Designing a minibinder for a Flavobacterium prolyl oligopeptidase family protein

The target was a prolyl oligopeptidase family protein from an unclassified Flavobacterium, possibly just one domain of it: MCGHSFGGYEANFIITQSDIFAAAVSGAGISDTTGFYFNISKNGTFQSEMWRFESQQWRMGKSLYEDKKGYIQSSPIINAEKNKTPLLLWAGKQDRVVPYAQSISYYLAMRKLQVKSIMLVYPKEDHTLENPSNKEDLSRRMMDWFDYFLKRKSDSEWISTGTSID

The starting design was this minibinder: MILIEEIPLSKIPKDAKKIREGRGRSVFMLKDGSLLLLMKSPSGSIEAYVIKSSDEDDLKEFVEVVLELVEEMERRHH

Structure prediction before any mutation:
Amino acid sequence: MCGHSFGGYEANFIITQSDIFAAAVSGAGISDTTGFYFNISKNGTFQSEMWRFESQQWRMGKSLYEDKKGYIQSSPIINAEKNKTPLLLWAGKQDRVVPYAQSISYYLAMRKLQVKSIMLVYPKEDHTLENPSNKEDLSRRMMDWFDYFLKRKSDSEWISTGTSID
Amino acid sequence: MILIEEIPLSKIPKDAKKIREGRGRSVFMLKDGSLLLLMKSPSGSIEAYVIKSSDEDDLKEFVEVVLELVEEMERRHH
Repeated sequence: MCGHSFGGYEANFIITQSDIFAAAVSGAGISDTTGFYFNISKNGTFQSEMWRFESQQWRMGKSLYEDKKGYIQSSPIINAEKNKTPLLLWAGKQDRVVPYAQSISYYLAMRKLQVKSIMLVYPKEDHTLENPSNKEDLSRRMMDWFDYFLKRKSDSEWISTGTSID
Repeated sequence: MILIEEIPLSKIPKDAKKIREGRGRSVFMLKDGSLLLLMKSPSGSIEAYVIKSSDEDDLKEFVEVVLELVEEMERRHH
């Protein structure tokens, strides 16, 4: 299971609802729908995310104040205790669409719940990785993640905990 | 890229050098240049996180990620 942006939100949420996945990867994904509802995109237009929730991608049909229960129930971080799937999280530090704190918060929730999880931050990246070396790094990390949990024969010490990167 | 991972307390290197402490947290420098953050929870348990940086990351970016991690951890404790 892997996703980016809205697909990252879907990955974050689906693993709280189903245990059929051996591993997941979420990039630049929302973890806290109520906190993100008031987010203002910094892409130069200063558009609030309220319209996305009410009508477009989220199809909630109502504002946060009209359906607090619906917004909370769709929030991955509120459902985090249901997840047992190992999760690799990544985000660009300069992400102007989904603040990378959304990924850090979810990472901390996974670790509080003792779910295997690692957080990768790309300091000079925005919402989408643009630097070829970062794209290659992420691709290798994702392959290592799935090899570790699907094949159980990984030599990826960065996953097995406490190992120095050489 | 900056990697964040939790480690068991038993895996803390004995040669880690403490560089800051306060507000229930301690920061150590490891030989490889990574940081070790120890955070005492309200229950008294200690969580240990290693933050590793690639050679390509500058100090400003590294410090900002560490500060964001600390901020999110403190939000969870309060």

All structures and binding outcomes here were predicted by computer, not measured in a laboratory.

Basically, E61K+E68I pushed predicted binding far downward. In the binder's helix, Glu61 had formed salt bridges with the target's Lys93 and Lys124, while Glu68 lay against the target's Tyr100 and Ile104. A lysine at 61 would face two positive charges, a plausible source of repulsion. The variant could not be placed reliably on the target, though, so its contacts were unknown. The starting design remained the baseline.

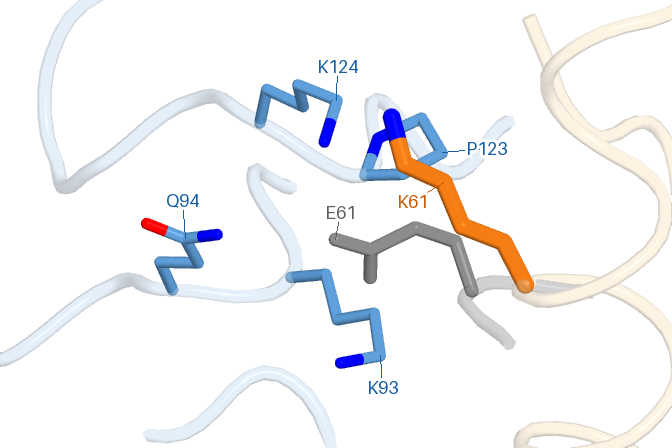
E61K near the target's Lys93, Pro123 and Lys124, with the variant laid onto the baseline's pose, the old side chain in gray, the new one in orange and target residues in blue. Throughout, dashed lines are the polar contacts of just the one model drawn; the text goes by what most predictions agree on, which may be fewer bonds.

E64Y+L69I was a predicted loss for binding. The binder's Glu64 had paired with the target's Lys93, and Leu69, further along the helix, had rested on the target's Leu108. Tyrosine cannot supply that negative charge, and isoleucine branches closer to the backbone and suits helices less well than leucine. With no dependable model of the complex, either change could have been responsible.

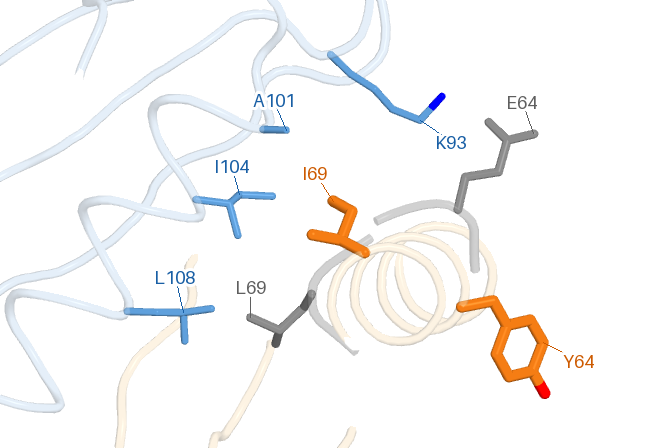
L69I and E64Y laid onto the baseline's pose, with the target's Lys93, Ala101, Ile104 and Leu108.

Compared with the baseline, M1G+I4M was computed to be strongly negative for binding. The binder's Met1 had covered the target's Leu120 and Tyr122. Ile4, in the binder's first strand, had nestled against the target's Tyr107 and Met119 and shared a backbone hydrogen bond with Met119. Glycine removes a side chain altogether, and methionine is floppier than isoleucine, so both may have loosened this strand pairing. The new binding arrangement was uncertain.

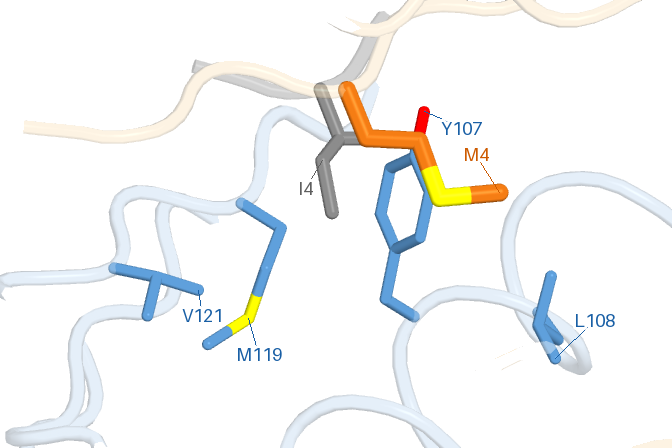
I4M beside the target's Tyr107, Leu108, Met119 and Val121.

The predicted outcome of L3E+E64K was a large loss of binding, with no trustworthy placement of the binder. Its Leu3 had sat on a hydrophobic patch made by the target's Ile118, Leu120 and Trp158, where a charged glutamate would probably be costly. The other change turned the binder's Glu64 from a salt-bridge partner for the target's Lys93 into a like charge.

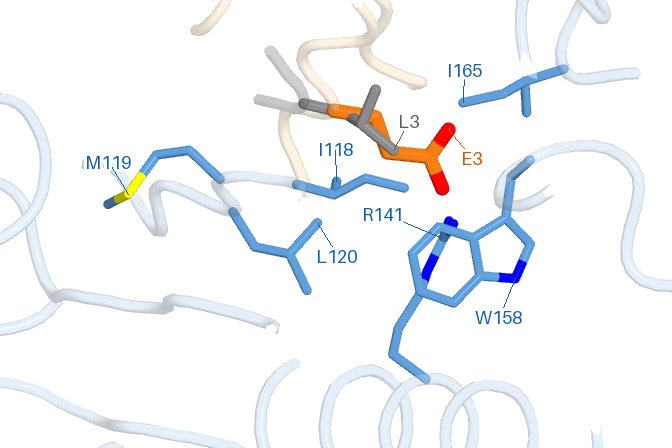
L3E laid onto the baseline's pose, near the target's Ile118, Leu120, Arg141 and Trp158.

For the I4W+R76F variant, modelled binding deteriorated sharply. Tryptophan is much bulkier than the binder's Ile4 and may not have fitted beside the target's Tyr107 and Met119. The binder's Arg76 had touched the target's Leu108 while sitting close to the positive Lys112, so phenylalanine removed a possible repulsion. Any benefit was hidden in a variant whose pose stayed unresolved.

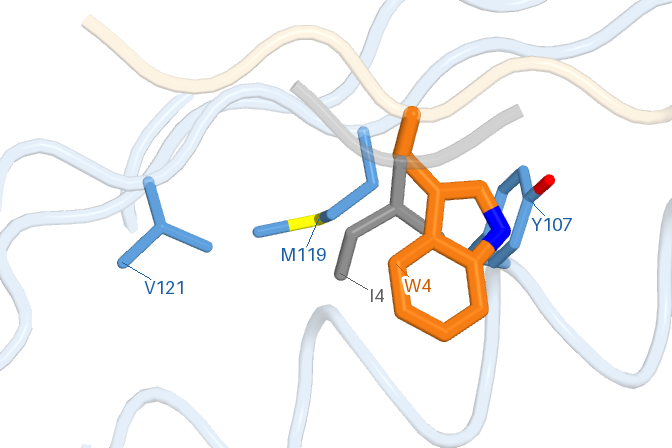
I4W laid onto the baseline's pose, with the target's Tyr107, Met119 and Val121.

With K52M+V65L+R76Y, the binder's predicted hold on the target loosened greatly. The binder's Lys52 had made no lasting contact, while Val65 had fitted against the target's Lys93 and Val121, where a larger leucine might cause crowding. This was another failure involving an aromatic ring at binder position 76, near the target's Leu108, but neither was tested alone, and again no reliable complex emerged.

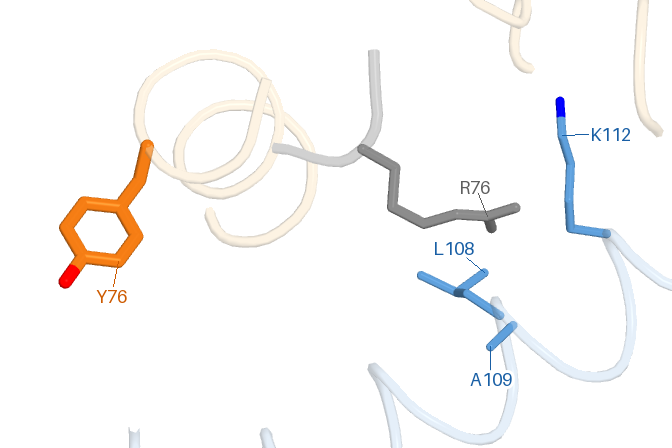
R76Y laid onto the baseline's pose, near the target's Leu108, Ala109 and Lys112.

Basically, L3M+D55E pushed predicted binding upward, and this variant became the baseline. The binder's Met3 kept leucine's contacts with the target's Ile118, Leu120 and Trp158 and also reached Ile165, as might suit a longer, flexible hydrophobic side chain. Loop position 55 stayed clear of the target before and after. The whole binder also shifted, bringing its Phe62 onto the target's Ile104 and its Tyr49 away from Leu108, so the gain may have reflected more than one local contact.

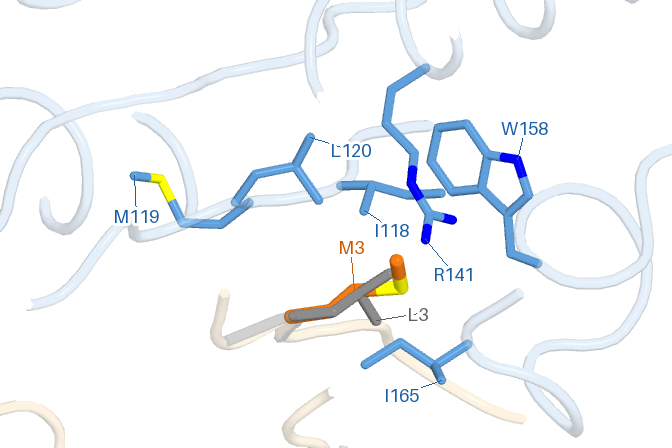
L3M among the target's Ile118, Leu120, Trp158 and Ile165.

E5F+A16R+S54E was a predicted gain for binding, and all three changes were carried into the new baseline. In the binder's first strand, Phe5 gave up glutamate's salt bridge with the target's Lys116 and its contact with Ile118, but stayed against Gly162, whose lack of a side chain can leave room for a ring. Loop residue Ser54 had only grazed the target's Ile165, whereas Glu54 formed a salt bridge with Arg141. Position 16 remained out of contact. The binder's Pro8, Glu47 and Tyr49 also picked up the target's Ile165, Lys112 and Leu108, respectively, although Met1 and Met3 let go of Ile165.

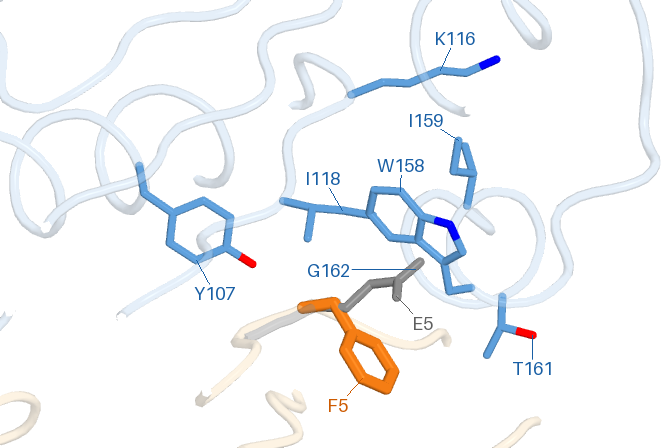
E5F with the target's Lys116, Ile118, Trp158 and Gly162.

Against that baseline, P8E+K11R was computed to be negative for binding. The binder's Pro8 had lain along the target's tail at Ser164, Ile165 and Asp166, but Glu8 made no sustained contact, perhaps because it was more flexible and shared the aspartate's charge. Arg11 reached the target's Thr161 and hydrogen-bonded to its backbone, which lysine had not done. Meanwhile, the binder lost Glu47's salt bridge to the target's Lys112 and Glu6's backbone hydrogen bond to Tyr107.

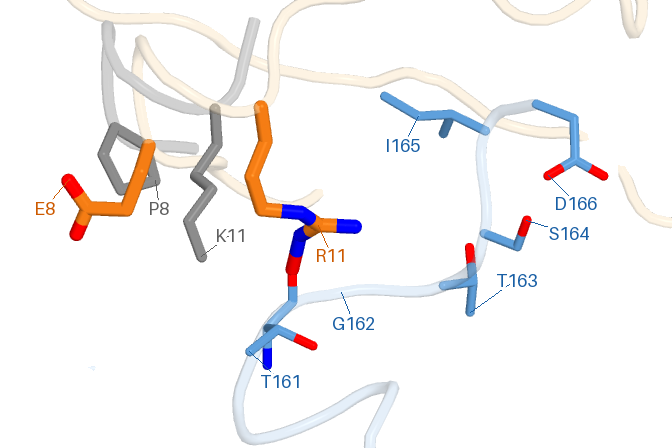
P8E and K11R along the target's Thr161, Ser164, Ile165 and Asp166.

The modelled outcome of I4S+E6D was a steep loss of binding. Serine stripped most of the hydrophobic surface that the binder's Ile4 had offered the target's Tyr107 and Met119. Aspartate kept the charge of the binder's Glu6 but, being shorter, may have struggled to reach its salt-bridge partner, the target's Arg111. Both explanations were tentative because the binder had no clear position.

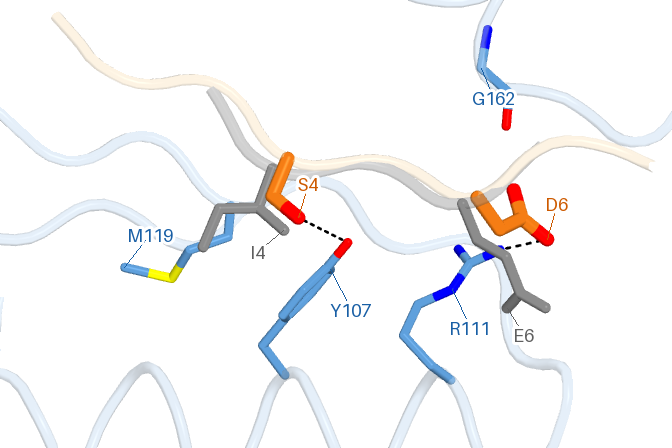
E6D and I4S near the target's Tyr107, Arg111 and Met119.

For the I4W+F5Q+E6Q variant, predicted binding fell off badly, and the complex was too uncertain to read. These changes put tryptophan back beside the target's Tyr107 and Met119, replaced the ring over its Gly162 with a polar group, and removed the charge that paired with its Arg111. All three lay in the binder's first strand, and their effects could not be separated.

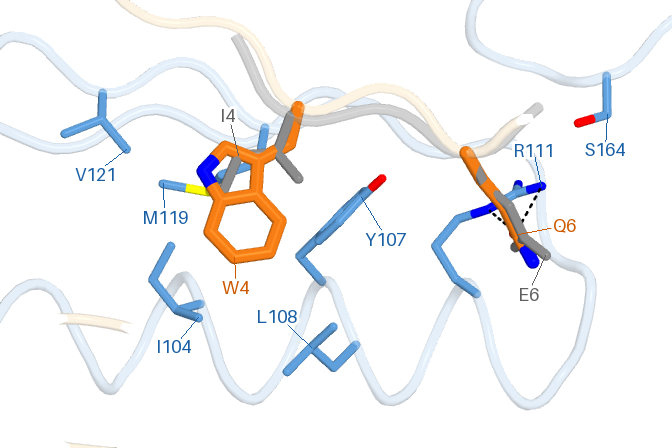
I4W and E6Q with the target's Tyr107, Arg111, Met119 and Val121.

With I7A+K11W, the binder's expected grip weakened greatly. Its Ile7 had only brushed the target's Thr161. Ala7 lost that touch, while Trp11 settled onto the same threonine. The binder also lost Glu6's hydrogen bond to the target's Tyr107 and Pro8's contact with Ile165. These differences hardly explained so large a drop, though Ile7 may have been supporting the binder's own fold.

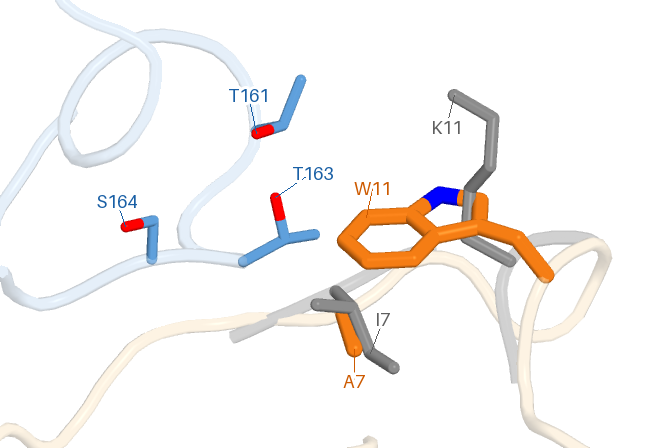
K11W and I7A near the target's Thr161, Thr163 and Ser164.

Basically, F5M+K11R+E47R left predicted binding about where it was, and the baseline was retained. The binder's Met5 covered the target's Gly162 as phenylalanine had, and Arg11 only skimmed the target's tail. Arg47, in another binder strand, traded the salt bridge with the target's Lys112 for a hydrogen bond to the backbone of Arg111, at the price of nearby like charges. Gains and losses may have cancelled. Since K11R was tolerated here, P8E looked the likelier cause of the earlier P8E+K11R loss.

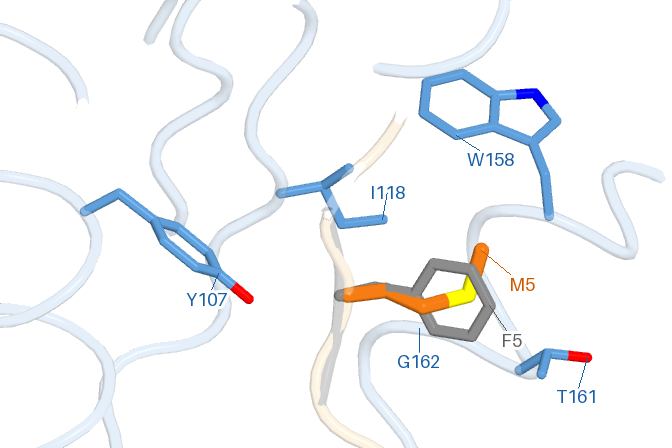
F5M beside the target's Ile118, Trp158 and Gly162.

S10D+M73H was a loss for predicted binding. The binder's Met73 had extended from the helix onto the target's Ser105 and Leu108, but the shorter, more polar histidine scarcely reached Leu108. In the binder's loop, Asp10 lost serine's faint contact with the target's Asp166, possibly through charge repulsion. The salt bridge from the binder's Glu47 to the target's Lys112 disappeared too.

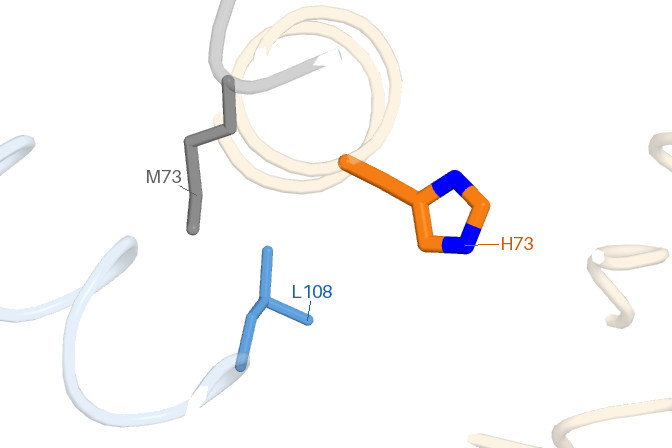
M73H beside the target's Leu108, with the old binder laid onto the new pose.

Set against the baseline, F5T+E54W was computed to be negative for binding. The binder's Thr5 still touched the target's Gly162 and added Ile118, so its own contacts offered no obvious explanation. Trp54 could not form glutamate's salt bridge with the target's Arg141 and only just met it, a plausible cost. The binder's Glu6, Pro8 and Glu47 also lost contacts.

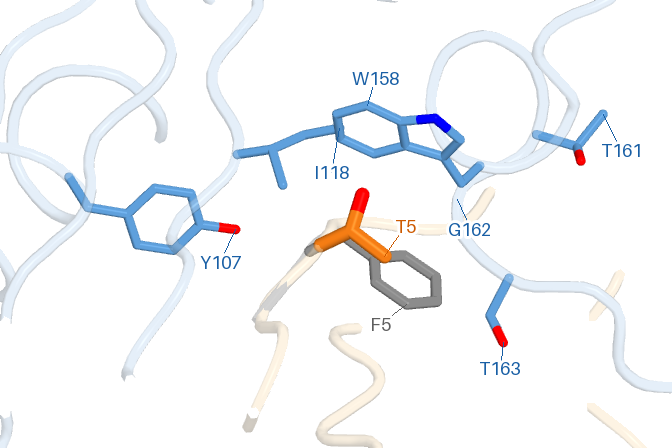
F5T with the target's Ile118, Trp158 and Gly162.

The predicted outcome of M3E+I4V was a large loss of binding. The binder's Glu3 kept contact with the target's Leu120 and found a salt bridge with Arg141, but abandoned Ile118 and Trp158. Val4, though smaller, preserved isoleucine's contacts with the target's Tyr107 and Met119, including the backbone hydrogen bond. Together with L3E+E64K, this suggested that position 3 needed to cover the hydrophobic patch and that a salt bridge was a poor substitute.

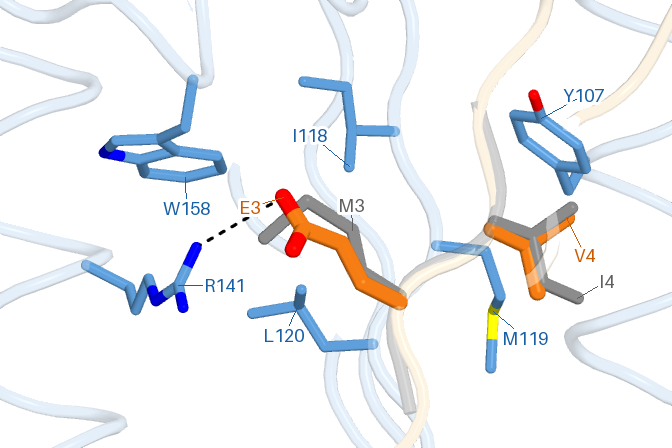
M3E and I4V with the target's Tyr107, Ile118, Met119, Leu120, Arg141 and Trp158.

For the D57N+F62V variant, modelled binding improved, and both changes were kept. In the binder's helix, Phe62 had contacted the target's Tyr100, Ile104 and Val121, whereas the smaller Val62 touched Lys93. Loop residue 57 lost its charge and went from no regular contact to a light touch on the target's Pro123. The binder's Ile4 now reached the target's Ile104, and Glu61 regained its salt bridge with Lys93. Removing the ring may have let the helix and strand settle better, although D57N could also have contributed.

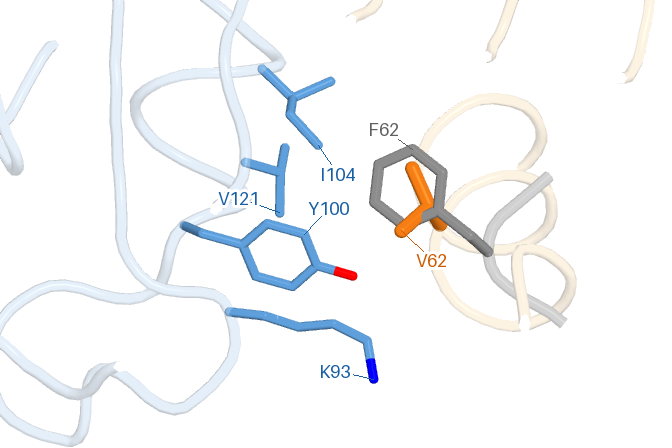
F62V with the target's Lys93, Tyr100, Ile104 and Val121.

That variant was the best of the run, with a confidently modelled interface and far better predicted binding than the start. It carried L3M+E5F+A16R+S54E+D55E+D57N+F62V: MIMIFEIPLSKIPKDRKKIREGRGRSVFMLKDGSLLLLMKSPSGSIEAYVIKSEEENDLKEVVEVVLELVEEMERRHH

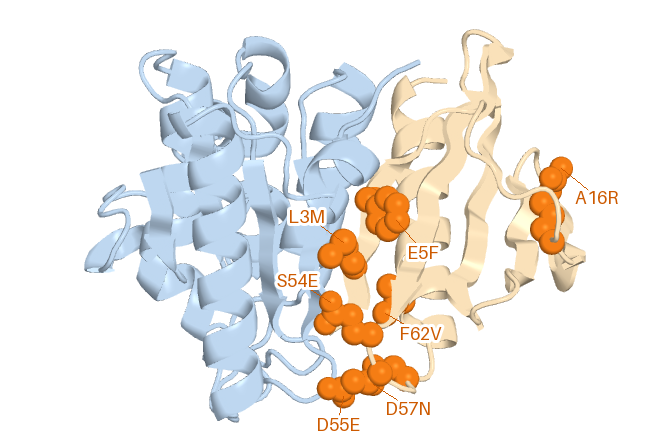
The final complex, with the target in pale blue, the binder in pale orange and the side chains that differ from the start as orange spheres.

The predictions favored a binder whose first strand paired with the target's, with Ile2 and Ile4 hydrogen-bonding to the backbone of the target's Val121 and Met119. Along that strand they favored hydrophobic side chains: Met1 on the target's Leu120 and Tyr122, methionine at 3 over Ile118, Leu120 and Trp158, and isoleucine at 4 against Ile104, Tyr107 and Met119. Phenylalanine or methionine at 5 suited the target's Gly162, and Pro8 fitted its tail. The binder's Val65, Leu69, Val70 and Met73, helped by Tyr49, covered the target helix from Tyr100 to Ala109, and the best design had a compact valine at 62.

Around that core, the predictions favored glutamates at binder positions 6, 54 and 61, facing the target's Arg111, Arg141 and Lys93. Glu47 paired with the target's Lys112 but appeared more replaceable. The things to avoid were glutamate at 3, any of the replacements tried for Ile4, lysine at 61 or 64, histidine at 73, aromatics at 76, and loss of Ile7 or Pro8. Because every variant combined changes, these preferences were inferred from patterns, and none was established for a single position alone.